Q: The target is a phage envelope protein from Bacteroidota: MFTLEQINEAHGKVKTGAGFPYFIKVIKALGVMRYEAYIKDGHIDYYGIHNHIVKASATYEPLVIANNVKKEKFKTELLAHQQGKTDFLTFIKMCAQVGIDKWVICMDKMTCTYYDQAGNEILVEDIPPV

The starting antibody Fv, numbered sequentially along its heavy (HC) and light (LC) chains, is: VH: QVQLVQSGAEVKKPGASVKVSCKAFGYTFTKYLIHWVRQAPGQGLEWVGWIFPGDGDTNYAQKFQGRVTMTRDTSISTAYMELSRLRSDDTAVYYCARVDKQYNTLSIWGQGTMVTVSS VL: DIQMTQSPSSVSASVGDRVTIACRASESIGYFLNWYQQRPGKAPQLLIYAASNLESGVPSRFSGSGSGTDFTLTINSLQPEDFATYYCQQNYSLPWTFGGGTKLEIK

Predicted complex (target, then binder):
């Protein structure tokens, strides 16, 4: 059963240039099936087989998630963030303002999916292979 | 191999302008932000701003707003930083650095350009 | 703006020593803390990112720890080439800000 220490150690062994796809590969090998990163406070839940869950604590003061989803604004701001134009806090605050509750990384599908608070799927992106 | 090569040292008088160049090698210039960071002699590092060469978008630290202009020429893979109305306290080494998209880190640095502002 | 405070401002140590450098943020920045090494007359070089991850090619004697507001860079077996100034930097929120630096002098 994987632990938070093993996940944190995987962060420490990641090579630059391919960091996120390689990090995904490493934690998948540890048995992580998916994880959910919450916009409200930055906590992360890692899921494995047999209902195994490892929780990473909140990393910032809680934000209010808007009830009204602004999908087109989200897509525009996500692109800007992926280009490196916005820092993490600016991106997270924008996500809260446009109604994004969490994103989910699915190891079987190699996807990142963004959800609103009601559980509606707002956007799906493929994670590039290593 | 990825590298950034900057223009040579400049000596300027107060009130003048300086334009520093940063030529990129070994990667797709239009896909990564270039940040500018300066260091006064014997002092720490200070963020000036960034440019995205793909569309020319910029973001400047408030301290430099109105005096700094960042541009690029994608045909020669070169970014520029121009600082106007120079003061003696603008004397510094000016660095360009490329961001790593994954962690938003400054992993590739130019060699620096010394700008000296003196009467 | 987020202020980054480093201590000590300088340290003298011998080859083989363990050296620890502290960095404090004026507000919580999670793990968005980087460390740079600057040798005399050279550009800064990224050493550690996301508080604890070594940049490619960085010797394993370097390590980073911490989250939130308090961070530490440790050099476990100081080598002559480690004579440099070390800067912490937050990339949590623009404008990005750097600590004042810690100059490491080897006895």
């Amino acid at each position: 059963m994987f632990t938070l220490e093993q996940i944190n150690e995987a962060h420490g062994k990641v090579k630059t240039g391919a960091g996120f796809p390689y990090f995904i590969k490493v934690i998948k090998a540890l048995g992580v099936m998916r994880y959910e990163a919450y916009i409200k406070d930055g906590h992360i839940d890692y899921y494995g087989i047999h209902n195994h869950i490892v929780k990473a604590s909140a990393t910032y003061e809680p934000l209010v998630i808007a009830n009204n989803v602004k999908k087109e604004k989200f897509k525009t701001e996500l692109l800007a963030h992926q280009q490196g134009k916005t820092d993490f806090l600016t991106f997270i605050k924008m996500c809260a303002q446009v109604g994004i509750d969490k994103w989910v990384i699915c190891m079987d599908k190699m996807t990142c999916t963004y959800y609103d608070q009601a559980g509606n799927e707002i956007l799906v992106e493929d994670i590039p292979p290593v | 191999q990825v590298q950034l090569v900057q223009s040579g040292a400049e000596v300027k008088k107060p009130g003048a302008s300086v334009k520093v160049s940063c030529k990129a090698f070994g990667y797709t210039f239009t896909k990564y932000l270039i940040h500018w960071v300066r260091q006064a002699p014997g002092q720490g590092l200070e963020w000036v701003g960034w440019i995205f060469p793909g569309d020319g978008d910029t973001n400047y630290a408030q301290k430099f707003q109105g005096r700094v202009t960042m541009t690029r020429d994608t045909s020669i893979s070169t970014a520029y930083m121009e600082l106007s109305r120079l003061r003696s306290d603008d004397t510094a080494v000016y660095y360009c650095a490329r961001v790593d998209k994954q962690y938003n880190t400054l992993s590739i640095w130019g060699q620096g350009t010394m700008v000296t502002v003196s009467s | 703006d987020i202020q980054m405070t480093q201590s000590p401002s300088s340290v003298s140590a011998s080859v083989g020593d363990r050296v620890t450098i502290a960095c404090r943020a004026s507000e919580s920045i999670g793990y968005f803390l980087n460390w740079y090494q600057q040798r005399p007359g050279k550009a800064p070089q990224l050493l550690i990112y996301a508080a604890s991850n070594l940049e490619s090619g960085v010797p394993s004697r370097f390590s980073g720890s911490g989250s939130g507001t308090d961070f530490t860079l440790t050099i476990n077996s100081l080598q002559p080439e480690d004579f440099a100034t070390y800067y912490c930097q937050q990339n949590y929120s623009l404008p990005w800000t750097f600590g004042g630096g810690t100059k490491l002098e080897i006895k």

A: Every structure and effect on binding here is a computational prediction, not a measurement.

Q: Before I order LC Tyr92Leu with LC Ser93Asp, do they hurt binding?

A: Yes, predicted binding suffers. LC Tyr92 rests against target Phe88 and Leu89, while LC Ser93 grazes target Asp87. The mutant cannot be placed reliably, so losing the ring and adding an acid near another acid are only possible causes.

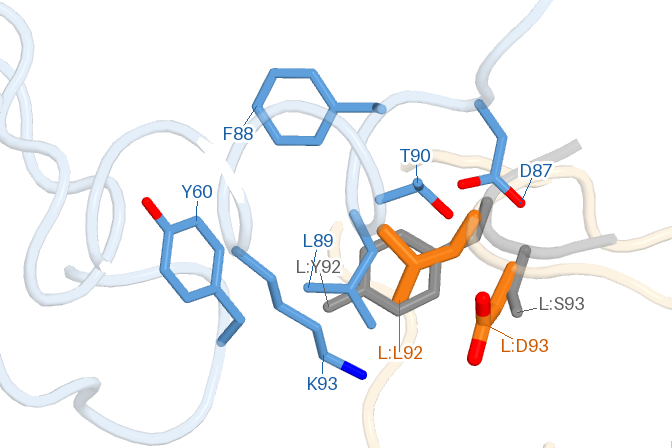
LC Tyr92Leu and Ser93Asp near target Asp87, Phe88 and Leu89, with old side chains gray, new ones orange and target residues blue. Throughout, dashed lines are the polar contacts of just the one model drawn; only those that persist from model to model count as bonds in the text.

Q: Does HC Trp50Tyr with HC Asn104Ala enhance affinity over the start?

A: No, predicted affinity is diminished. HC Trp50 lies against target Lys85, and HC Asn104 skims target Gly84, Thr86 and Asp87. Both replacements are smaller and may cover this loop less well, but no dependable structure shows it.

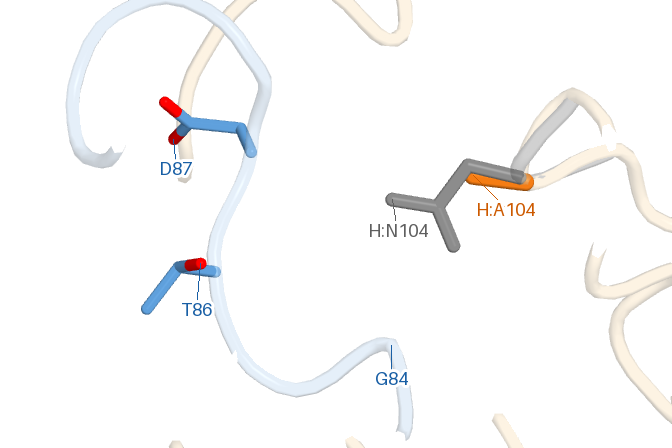
HC Asn104Ala, overlaid on the earlier pose, near target Gly84, Thr86 and Asp87.

Q: Is HC Gln102Ser with LC Tyr92Lys harmful or helpful?

A: Harmful, the prediction says. HC Gln102 originally meets target Gly19, and the mutant's placement is uncertain. A charged lysine plausibly makes a poor substitute for the ring beside hydrophobic target Phe88 and Leu89.

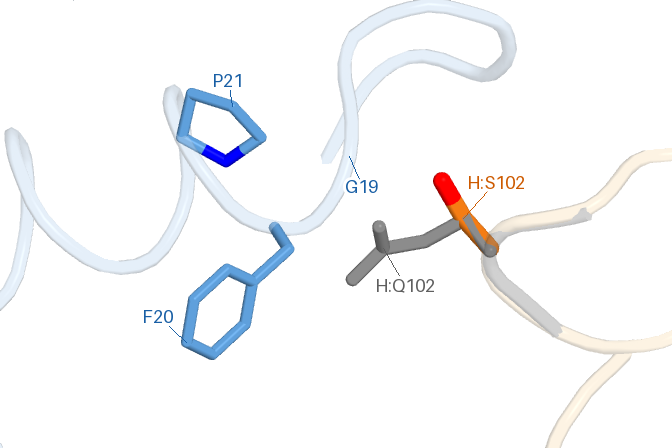
HC Gln102Ser, overlaid on the earlier pose, near target Gly19, Phe20 and Pro21.

Q: Does the HC Leu33Ala, LC Asn53His mutant bind less or more avidly than the start?

A: Less avidly, as modelled, and with no trustworthy pose. HC Leu33 covers target Gly84 and Lys85, whereas LC Asn53 only brushes target Gly12. Shortening the leucine may leave a gap.

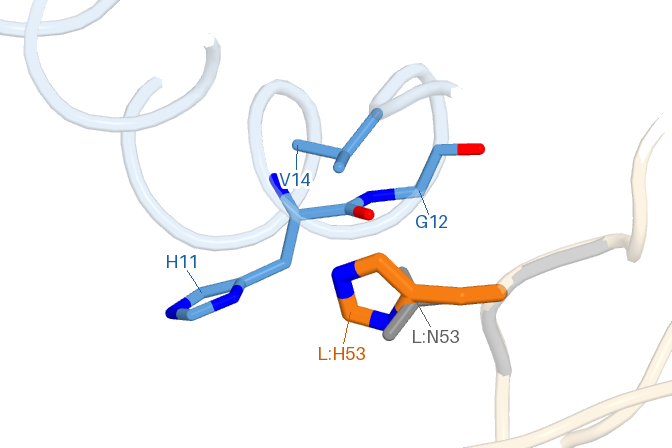
LC Asn53His, overlaid on the earlier pose, near target His11, Gly12 and Val14.

Q: Would HC Asn104Gln with LC Tyr92Phe hurt binding?

A: No, they are predicted to help, and this becomes the working design. HC Gln104, one carbon longer, turns a marginal contact into a hydrogen bond with the backbone of target Thr86. LC Phe92 keeps a ring against target Phe88 and Leu89 and gains a backbone-to-backbone hydrogen bond with the latter. Either edit could be responsible.

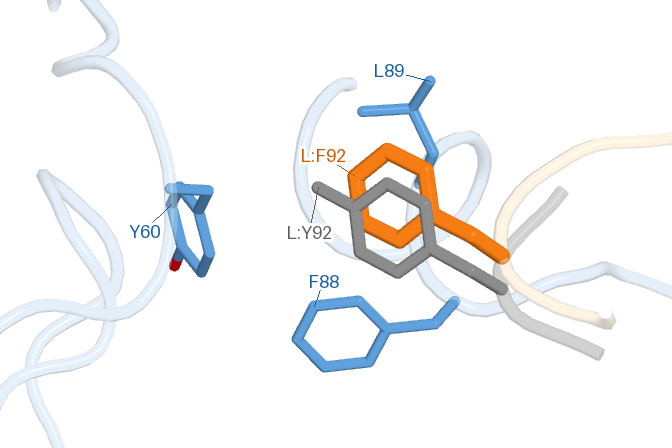
LC Tyr92Phe near target Tyr60, Phe88 and Leu89.

Q: Does HC Tyr103Leu with HC Gln104Tyr enhance affinity over the working design?

A: No, computed affinity falls. HC position 103 trades faint contacts with target His11 and Val14 for one with target Thr16. HC Tyr104 packs against and hydrogen-bonds to target His81, but the bond to target Thr86 is gone, and the new contacts seemingly fail to compensate.

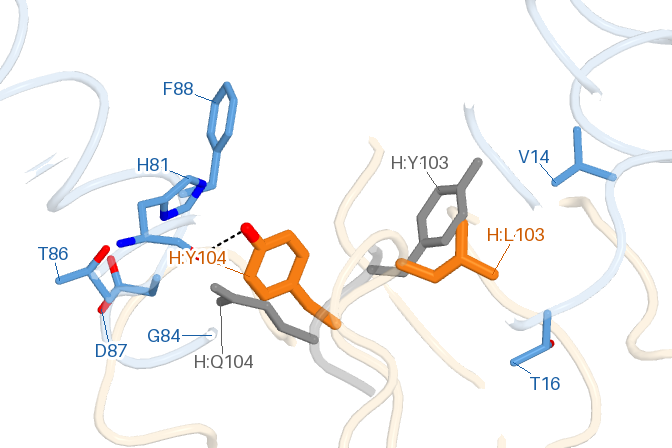
HC Gln104Tyr and Tyr103Leu near target Val14, Thr16, His81 and Thr86.

Q: Is HC Tyr103Trp with LC Ser52Gln harmful or helpful?

A: Neither, by prediction, so they are not kept. The larger HC Trp103 settles against target His11, Val14 and Thr16, while LC position 52 shifts its light touch from target Lys15 to Asn8 and Gly12. The extra packing brings no evident benefit.

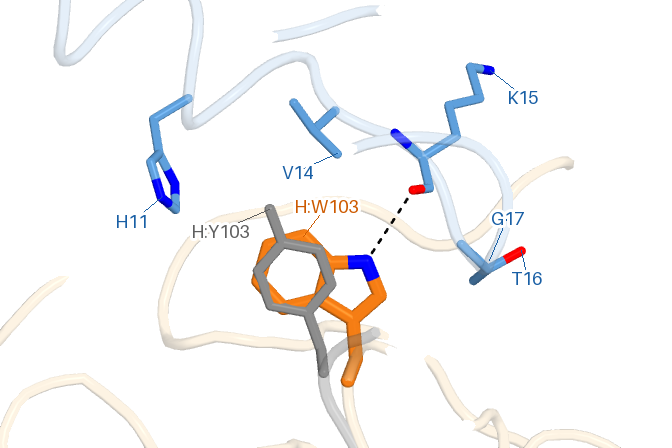
HC Tyr103Trp near target His11, Val14 and Thr16.

Q: With HC Gln102Val and LC Asn91Arg, is binding less or more avid?

A: Less avid, in the model. The working design's HC Gln102 contacts target Gly19 and Phe20 and hydrogen-bonds to the latter's backbone, which valine's side chain cannot do. LC position 91 now grazes target Thr16 instead of Asp87. The antibody also shifts and HC Gln104 loses its hydrogen bond, so the cost may extend beyond the edited sites.

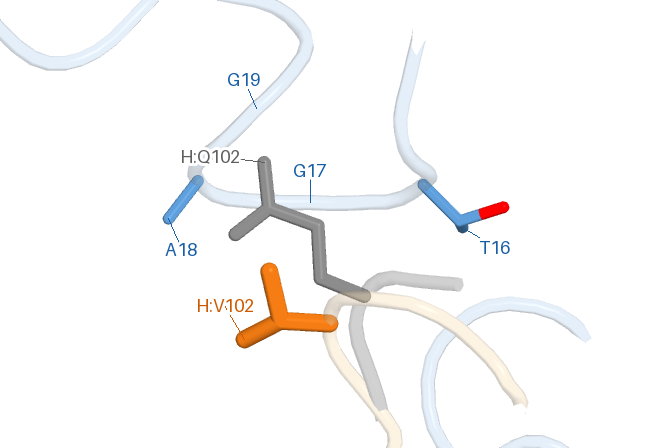
HC Gln102Val near target Thr16 and Gly19, with the old binder overlaid on the new pose.

Q: Before I order HC Leu33Ala with HC Gln102Pro, do they hurt?

A: Yes, predicted binding suffers badly, and no reliable pose emerges. The edits remove the side chains that cover target Gly84 and Lys85 and bond to target Phe20. HC Leu33Ala has now lost with two different partners, which suggests, without proving, that the leucine matters.

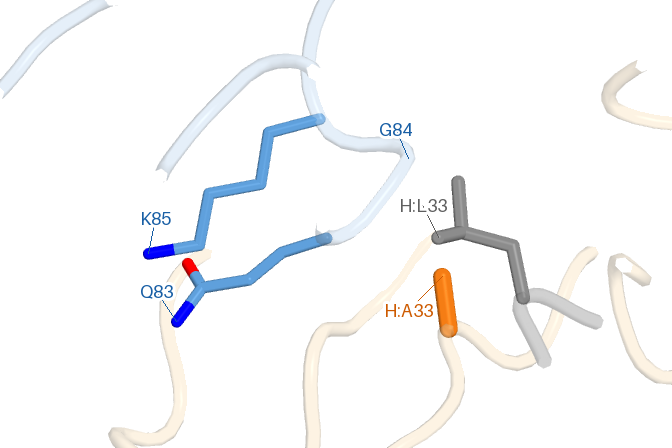
HC Leu33Ala near target Gln83, Gly84 and Lys85.

Q: Does LC Asn53Trp with LC Ser56Asp enhance affinity?

A: No, expected affinity is comparable, and the working design stands. LC Trp53 gives up asparagine's contact with target Lys15 to lie against target His11, Val14 and Phe23, hydrogen-bonding to the histidine. LC Asp56, like the serine, stays peripheral and makes no salt bridge with nearby target Lys15.

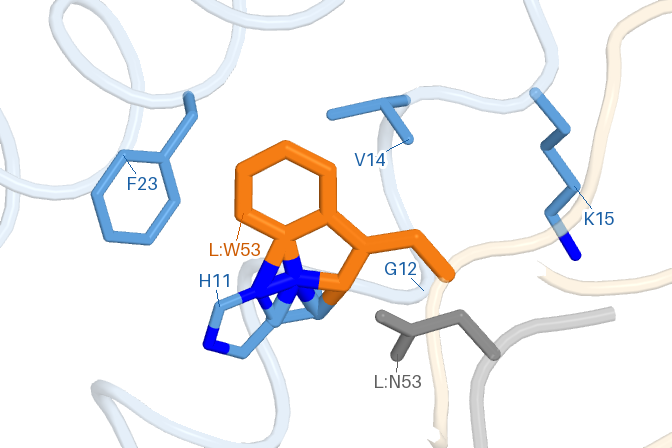
LC Asn53Trp near target His11, Val14, Lys15 and Phe23.

Q: Is HC Val99Leu with LC Gly30Ile harmful or helpful?

A: Very helpful, according to the prediction, and both join the working design. HC Leu99 reaches target Gly84, where valine had no stable contact. LC Ile30 presses against target Thr59, which glycine scarcely met. Both probably fill empty space with hydrophobic bulk, though their shares cannot be separated.

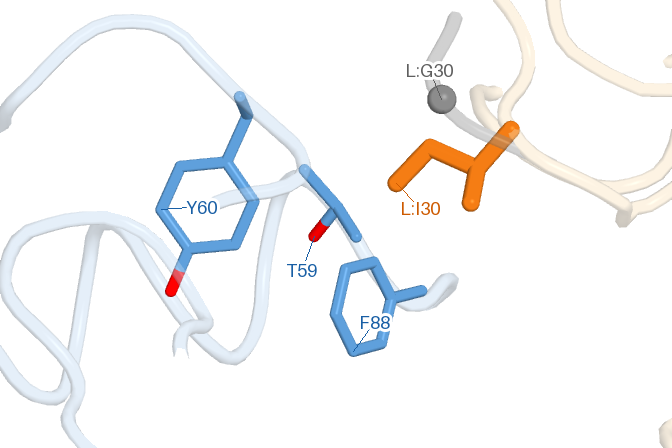
LC Gly30Ile near target Thr59, Tyr60 and Phe88.

Q: Does the HC Tyr103Pro, LC Tyr31Lys mutant bind less or more avidly?

A: More avidly, as computed, so both are kept. HC Tyr103 by now rests on target Val14 and Gly19, and proline meets target Lys15 instead. LC Lys31 loses tyrosine's contact with target His11. Proline may stiffen the antibody loop usefully, but contacts alone do not explain the gain.

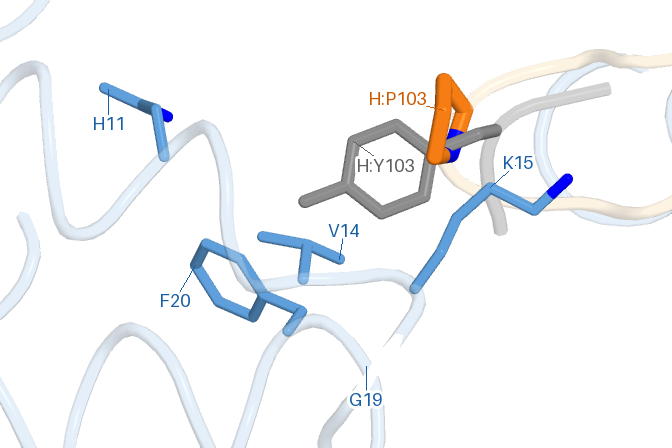
HC Tyr103Pro near target Val14, Lys15 and Gly19.

Q: Would HC Phe52Thr with HC Pro103Asn hurt binding?

A: Yes, modelled binding suffers greatly. HC Thr52 still meets target Lys85 but lacks the ring's contact with target Gln83, and HC Asp57 stops packing against that lysine. HC Asn103 leaves target Lys15 and merely skims target Thr16. The fit around both lysines seems to loosen.

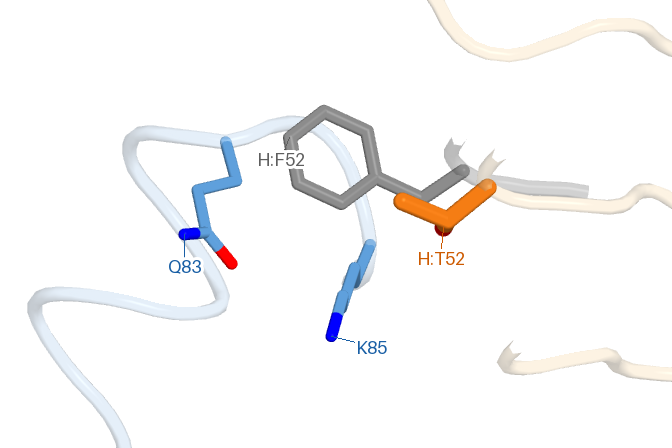
HC Phe52Thr near target Gln83 and Lys85.

Q: Does LC Phe32Gly with LC Ser93Asp enhance affinity?

A: No, predicted affinity drops sharply. LC Gly32 has no ring to lay against target Phe88. LC Asp93 replaces serine's contact with target Leu89 with a negative charge near target Asp87, probably repelling it. HC Gln102 regains contact with target Phe20, but HC Gln104 and LC Phe92 lose their hydrogen bonds.

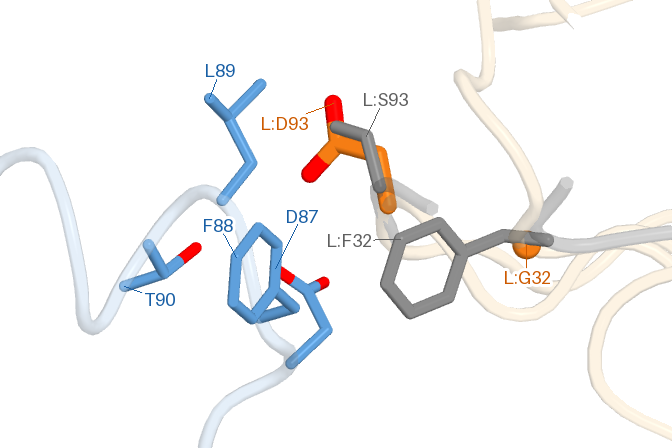
LC Ser93Asp and Phe32Gly near target Asp87, Phe88 and Leu89.

Q: Which design comes out best?

A: The one carrying HC Val99Leu, Tyr103Pro and Asn104Gln with LC Gly30Ile, Tyr31Lys and Tyr92Phe. Its interface is confidently modelled, and it is predicted to bind far better than the start: VH: QVQLVQSGAEVKKPGASVKVSCKAFGYTFTKYLIHWVRQAPGQGLEWVGWIFPGDGDTNYAQKFQGRVTMTRDTSISTAYMELSRLRSDDTAVYYCARLDKQPQTLSIWGQGTMVTVSS VL: DIQMTQSPSSVSASVGDRVTIACRASESIIKFLNWYQQRPGKAPQLLIYAASNLESGVPSRFSGSGSGTDFTLTINSLQPEDFATYYCQQNFSLPWTFGGGTKLEIK

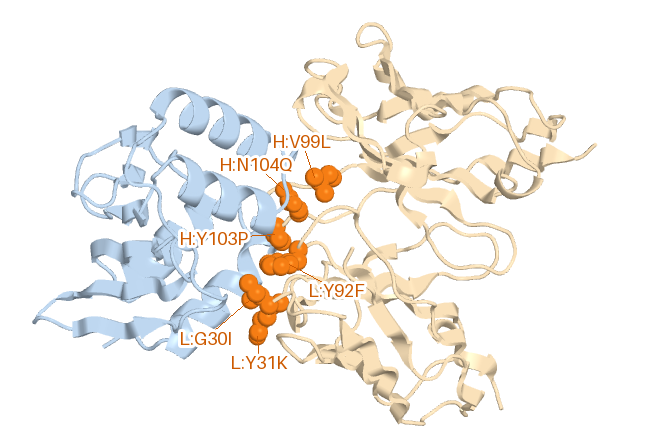
The final complex, with the target pale blue, the binder pale orange and side chains that differ from the start as orange spheres.

Q: What does this target want from a binder?

A: The predictions favor surrounding two target lysines with packing and acidic partners. Target Lys85 takes hydrophobic HC Leu33, Trp50 and Phe52, with salt bridges from HC Asp55 and Asp57. Target Lys15 takes HC Pro103 and LC Tyr49, with salt bridges from HC Asp100 and LC Glu55.

They also favor aromatic LC Phe32 and Phe92 on the target's Phe88–Leu89 patch, aliphatic bulk at HC Leu99 and LC Ile30, and an amide at HC Gln104 that reaches the backbone of target Thr86.

They disfavor shrinking HC Leu33, Trp50 or Phe52, removing the rings at LC 32 or 92, replacing HC Gln102, and placing an acid at LC 93 beside target Asp87. Because the edits all come in pairs, each single-position preference remains an inference.